# Residue replacements in a minibinder against the Argonaute-2 PAZ domain

The starting design was an 86-residue minibinder that met the PAZ domain of human Argonaute-2 through its third and fourth helices, the loop between them and its C-terminal tail.

Target: PVIEFVCEVLDFKSIEEQQKPLTDSQRVKFTKEIKGLKVEITHCGQMKRKYRVCNVTRRPASHQTFPLQQESGQTVECTVAQYFKDRHKLVLRYPHLPCLQVGQEQKHTYLPLEVCNIVA

Starting design: SDERRLRRYIRELNRVDPRNPRRNRRRLRRIVREFRRAARRLARRDRRLAIRYLKEFIILFQRLFGDDNEDLVNRAFDVLYKYYPP

Computed backbone of the complex, before any changes:
Amino acid sequence: PVIEFVCEVLDFKSIEEQQKPLTDSQRVKFTKEIKGLKVEITHCGQMKRKYRVCNVTRRPASHQTFPLQQESGQTVECTVAQYFKDRHKLVLRYPHLPCLQVGQEQKHTYLPLEVCNIVA
Amino acid sequence: SDERRLRRYIRELNRVDPRNPRRNRRRLRRIVREFRRAARRLARRDRRLAIRYLKEFIILFQRLFGDDNEDLVNRAFDVLYKYYPP
């Protein structure tokens, strides 16, 4: 799990030690270790797509937005935390942590750390 | 109809011998390509139904082939995620 990886990289005994957003130094250190690794999503049931990590967001999941195309064809900005609550019915445990940016940068795919596992 | 085509492609996928996925790559590539086209057409009329068939196709593909031809199943994920982001 990526949450366990964060703890290993940043020397936390558990993620519960970090109740606040990561400092810039912590985020940079984490980014260097996870960039280029392959992750698998865990919140879509039997479907388990794998991605390469291209970046870590500066903003936490509670504030990181992405363009969401609605059925009307209109595009709105939606935070990652709100999207997971509304669409996936998943209230994030760690909305203060950054997201992984995965796949192609122009697609703006952001995943909370808690739904990702590191894979080979 | 596009719905009947999606069901047909799911049946075609299920008939591919999973023991030799690399030997069947050309057939799998065609099935994925045609499934994607039909799913996009259906999504213009019935987004929820298209999402349902896309999920069914992806689940079956991964069950049959595991990590083999992952690039092909990712093309189906791309269509699904256009309508239902991860």

Binder residues Lys55, Ile58, Ile59, Phe77 and Leu80 gathered around Met47, in a target loop. The binder's Asp67, Glu70 and Asp78 formed salt bridges with a basic surface comprising target Lys38, Arg49, Lys50 and Lys107. In the tail, Pro85 and Pro86 hydrogen-bonded through their backbones to target Tyr83, His43 and His88.

All structures and outcomes here were predicted by computation, and none was measured in an experiment. In each round, a script made replacements in the incumbent, the best design up to that point.

## Round 1: V73Y and Y81E

Together, V73Y and Y81E in helix 4 were predicted to improve binding greatly. Binder Val73 had lacked a consistent partner, whereas Tyr73 lay against target Lys48 and hydrogen-bonded to its backbone. Binder Tyr81 had only rested on target Arg49, but Glu81 formed a salt bridge with it and a hydrogen bond with target Tyr51. A longer hydrogen-bond donor and an acid facing a basic surface were both plausible contributors, and their effects were not separated. This variant became the incumbent.

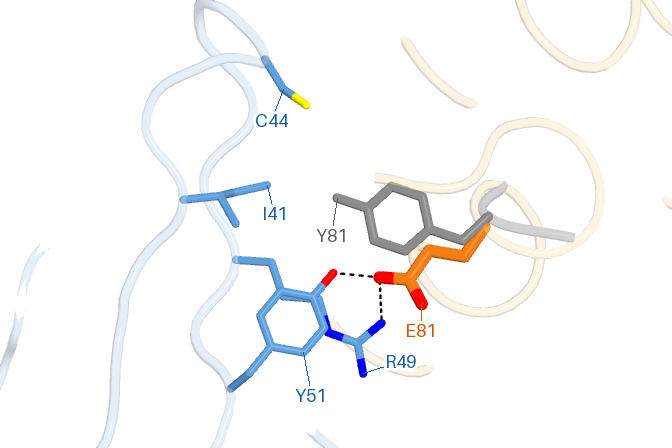
Y81E, with the old side chain in gray, the new one in orange and target Ile41, Cys44, Arg49 and Tyr51 in blue. In every panel, a dashed line is a polar contact in that particular model; a bond that most other predictions lack is treated as absent in the text.

## Round 2: R47I and F77M

With R47I in helix 3 and F77M in helix 4, predicted binding was slightly weaker. Binder Ile47 still touched target Glu71 but could not supply arginine's hydrogen bond to the target Gln69 backbone. Binder Met77 kept phenylalanine's contact with target Arg49 but not with Met47. The hydrogen bonds of binder Gln62 and the salt bridge of Asp67 also disappeared, suggesting a looser central interface. The incumbent was retained.

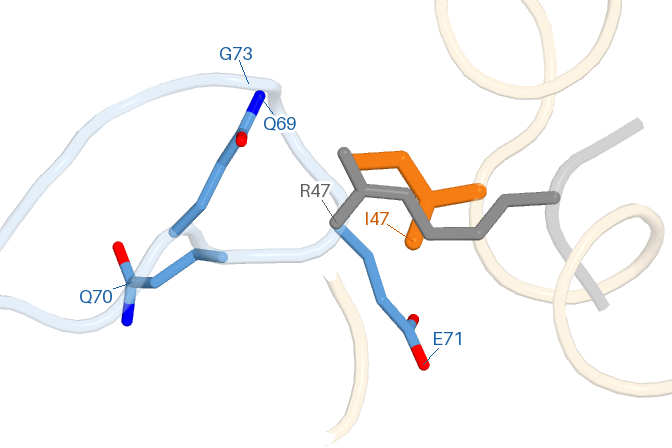
R47I beside target Gln69, Gln70 and Glu71.

## Round 3: R47I and Y84Q

Computed binding went up when R47I was paired with Y84Q in the tail. Binder Ile47 again touched target Glu71 without the bond to Gln69. Binder Gln84 stayed against target Arg87 but gave up tyrosine's packing and hydrogen bond with His88. These lost contacts did not explain the gain. Both replacements were carried forward.

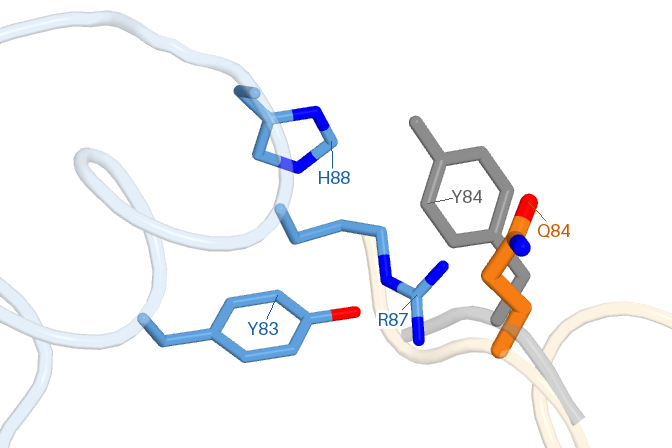
Y84Q beside target Tyr83, Arg87 and His88.

## Round 4: N74D and A76V

N74D and A76V, both in helix 4, left predicted binding about the same. Binder Asp74 preserved asparagine's contact with target Arg49 and added a salt bridge, while position 76 had no regular partner before or after. Because that arginine already paired with binder Asp78 and Glu81, a third acid may have had little to add. Neither replacement was kept.

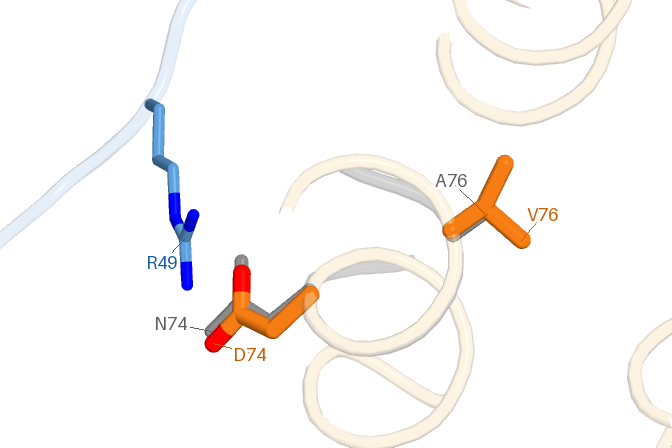
N74D and A76V with target Arg49.

## Round 5: R48K and P86I

Combining R48K in helix 3 with P86I at the C terminus had little effect on computed binding. Binder Arg48 had formed a salt bridge with target Glu71, which the lysine only grazed. Binder Ile86 retained proline's contacts and also reached target Tyr51. Its hydrogen bonds to target His43 and His88 used backbone atoms, which probably let them survive a different side chain. The incumbent stood.

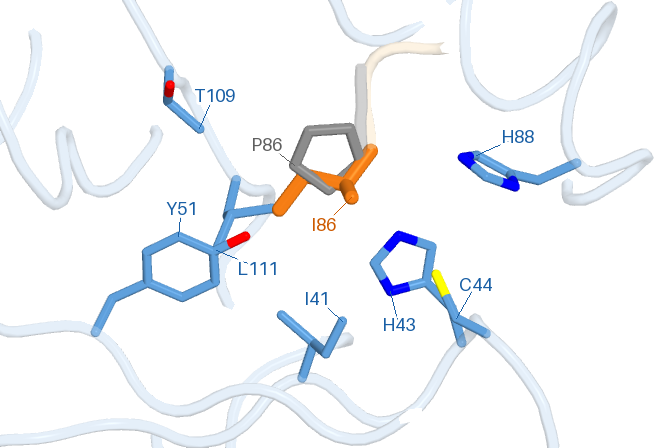
P86I among target His43, Tyr51, His88, Thr109 and Leu111.

## Round 6: F77W

The single replacement F77W in helix 4 was computed to be favorable. Binder Phe77 had contacted target Met47 and Arg49. Trp77 kept both, extended to target Ile41 and Lys48, and hydrogen-bonded to the Lys48 backbone. Indole offers a broader surface than a phenyl ring, along with an NH donor, and these apparently outweighed the lost contact between binder Leu80 and target Met47. Trp77 entered the incumbent.

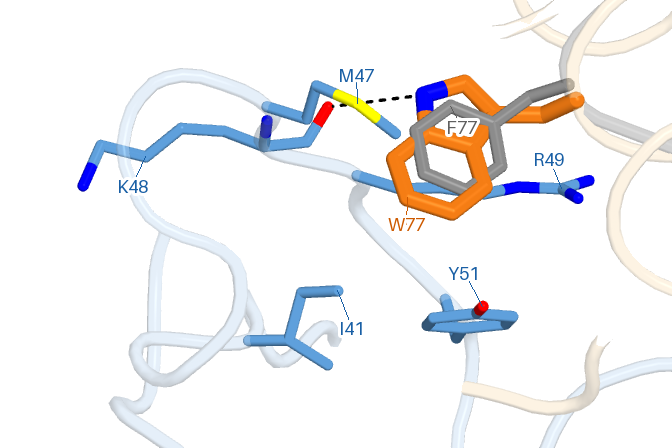
F77W with target Ile41, Met47, Lys48, Arg49 and Tyr51.

## Round 7: Q84W

Predicted binding was essentially unchanged by Q84W. In the binder's tail, Gln84 had touched only target Arg87, whereas tryptophan also reached Cys44, Met47 and His88. The wider contact brought no evident benefit, suggesting that this position did not need a large aromatic side chain. Gln84 was retained.

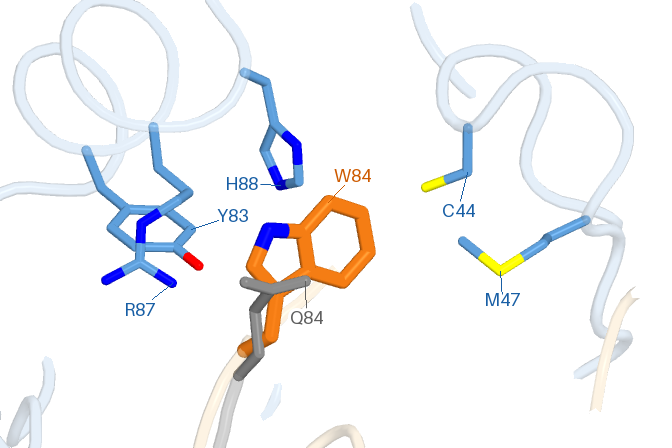
Q84W near target Cys44, Met47, Arg87 and His88.

## Round 8: W77M

W77M was predicted to impair binding. Of tryptophan's four target partners, methionine kept only Arg49, and the hydrogen bond from position 77 was gone. As in round 2, binder Gln62 lost its bonds to the target backbone and binder Asp67 its salt bridge to target Lys50. The repeated pattern suggested that a slim, flexible side chain here also left neighboring contacts less secure. The incumbent kept Trp77.

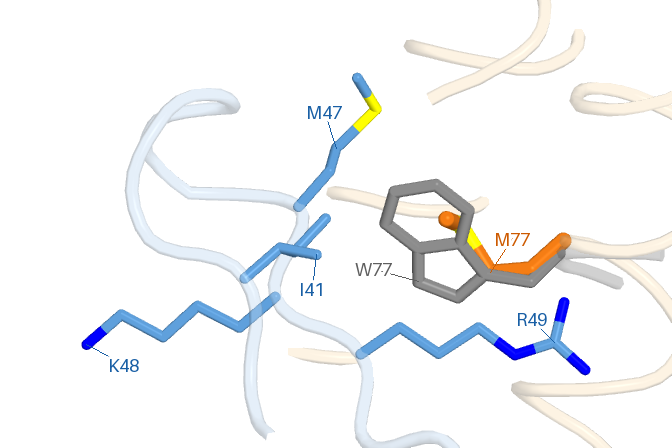
W77M with target Ile41, Met47, Lys48 and Arg49.

## Round 9: E70N

Computed binding went down with E70N in helix 4. In the incumbent, Glu70 had only brushed target Lys38 and Lys50, and Asn70 made no persistent contact. Opposite charges attract without touching, so the acid may have mattered more than its contacts implied. Binder Asp68 formed new salt bridges with both lysines, but Asp67 came close to the similarly charged target Glu40. The replacement was discarded.

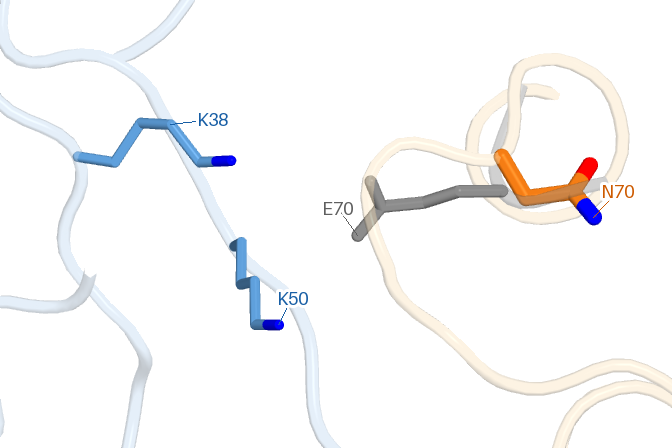
E70N near target Lys38 and Lys50.

## Round 10: Q62D

Q62D in helix 3 was computed to be slightly unfavorable. Binder Gln62 had hydrogen-bonded to the backbone of target Gln46 and Lys48, while Asp62 scarcely reached Gln46. Aspartate is shorter and lacks an amide donor, which probably made it a poorer match for this loop. The incumbent was unchanged.

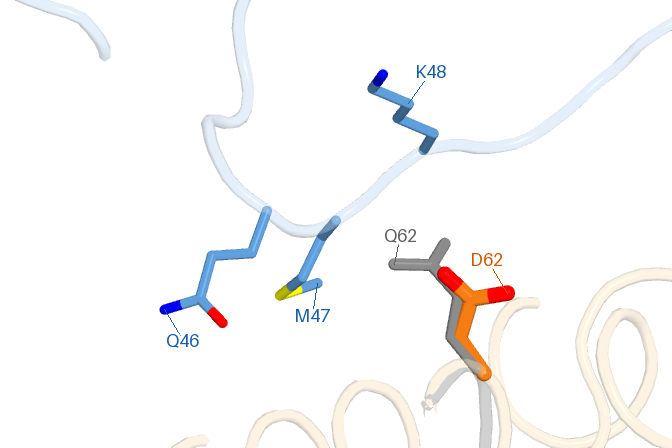
Q62D beside target Gln46, Met47 and Lys48.

## Round 11: N69Q and Y73R

N69Q in the connecting loop and Y73R in helix 4 made no appreciable difference to predicted binding. Neither residue at binder position 69 engaged the target consistently. Binder Arg73 lost tyrosine's hydrogen bond to the target Lys48 backbone and made only marginal contact there. That bond seemed dispensable in this setting, perhaps because binder Trp77 held the same residue. The pair was not adopted.

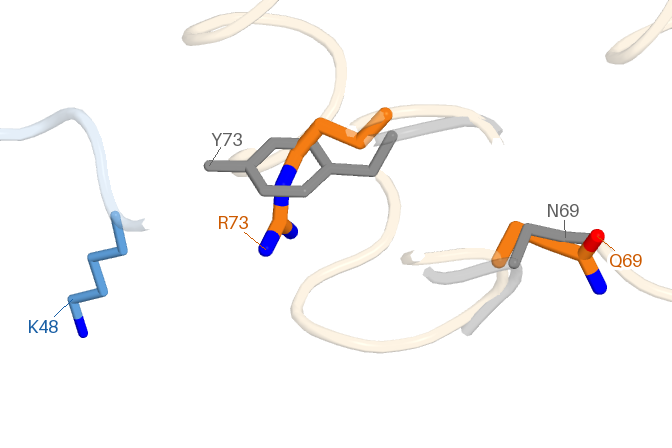
Y73R and N69Q with target Lys48.

## Round 12: R48Y and I58Y

After R48Y and I58Y in helix 3, predicted binding was much weaker. Binder Tyr48 exchanged a salt bridge with target Glu71 for a hydrogen bond, and Tyr58, like isoleucine, lay against target Met47. Binder Trp77 lost its hold on target Lys48 and bonded to Tyr51 instead, while binder Asp78 lost its salt bridge to target Lys107. Crowding around the methionine and the missing charge pair could both have contributed. Neither replacement was carried forward.

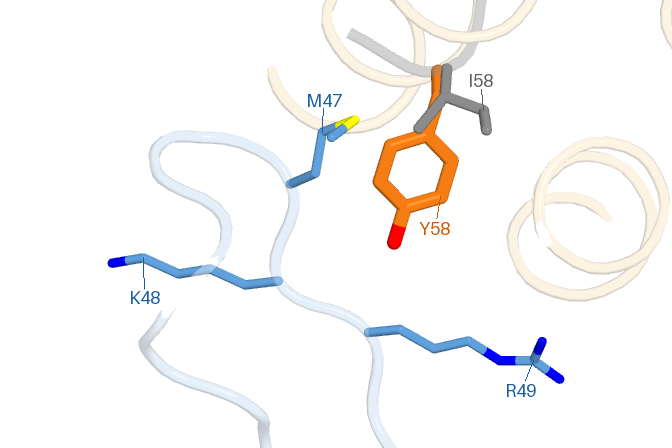
I58Y beside target Met47, Lys48 and Arg49.

## Round 13: N74W

N74W in helix 4 was predicted to impair binding severely. Binder Asn74 had rested against target Arg49, and tryptophan also reached Lys50. Two salt bridges were lost, from binder Asp67 to target Lys50 and from binder Asp78 to target Lys107. Since aspartate had been tolerated in round 4, the likely problem was bulk that disturbed nearby charge pairs. Asn74 remained in the incumbent.

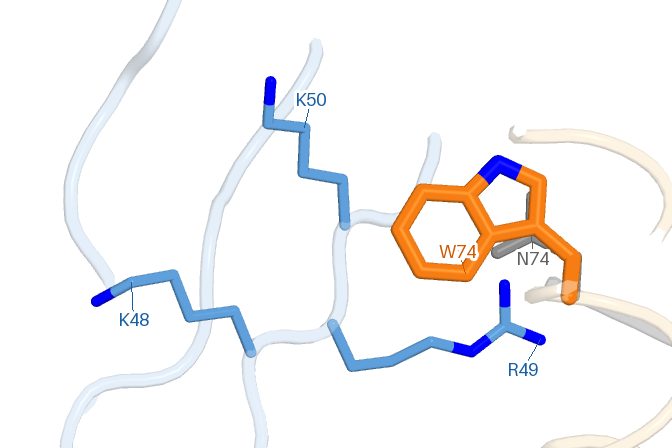
N74W beside target Lys48, Arg49 and Lys50.

## Round 14: K55W and W77A

With K55W in helix 3 and W77A in helix 4, computed binding went down sharply. Binder Trp55 contacted target Met47, as lysine had, but Ala77 reached only target Arg49. Binder positions 62, 73 and 77 all lost their hydrogen bonds to the target Lys48 backbone. Removing the indole was a plausible cause given round 8, although a cost from K55W could not be excluded. The variant was set aside.

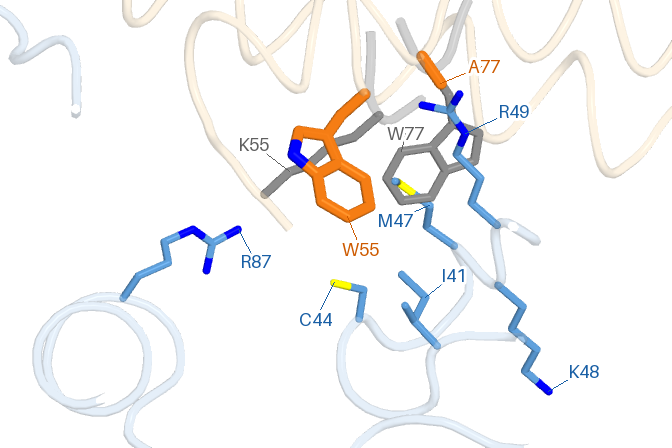
W77A and K55W with target Ile41, Met47, Lys48, Arg49 and Arg87.

## Round 15: Y73R and W77Y

The helix 4 pair Y73R and W77Y was computed to be unfavorable. Binder Arg73 had no lasting partner, and Tyr77 touched target Met47 and Arg49 but not Ile41 or Lys48. Both positions lost their hydrogen bonds to the target backbone, as did binder Gln62. The tolerance of Y73R in round 11 suggested that tyrosine stood in poorly for tryptophan, though the two losses may have compounded each other. The incumbent was kept.

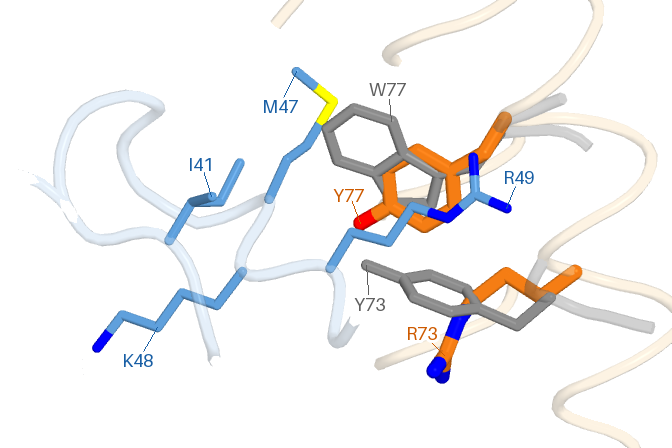
W77Y and Y73R with target Ile41, Met47, Lys48 and Arg49.

## The final design and what the target favored

The best design came from round 6 and carried R47I, V73Y, F77W, Y81E and Y84Q. Its predicted binding was much stronger than that of the starting design, and its interface was modelled with confidence.

Final design: SDERRLRRYIRELNRVDPRNPRRNRRRLRRIVREFRRAARRLARRDIRLAIRYLKEFIILFQRLFGDDNEDLYNRAWDVLEKYQPP

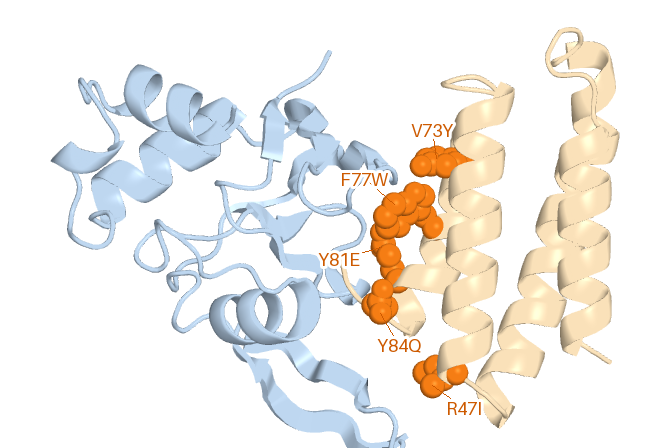
The final complex, with the target in pale blue, the binder in pale orange and side chains that differ from the start as orange spheres.

The predictions favored a binder that enclosed target Met47 and hydrogen-bonded to the adjacent backbone. Tryptophan at binder position 77 did both and was the best residue tried there, supported by the amide of Gln62 and the aliphatic Ile58 and Ile59. The target's basic surface was matched by acids at binder positions 67, 70, 78 and 81, although only position 70 was tested alone. Binder Glu81 and Tyr73 together gave the largest predicted gain, but arginine was tolerated at 73 alongside Trp77.

The binder's tail held on through backbone hydrogen bonds and nonpolar contacts at positions 85 and 86, and larger side chains at 84 or 86 brought no evident advantage. The predictions argued against a smaller residue at 77, bulk at 74, loss of the charge at 70, paired tyrosines at 48 and 58 and, more mildly, a short acid at 62. Overall, they favored added contact only where the existing backbone hydrogen bonds and salt bridges at the center of the interface were preserved.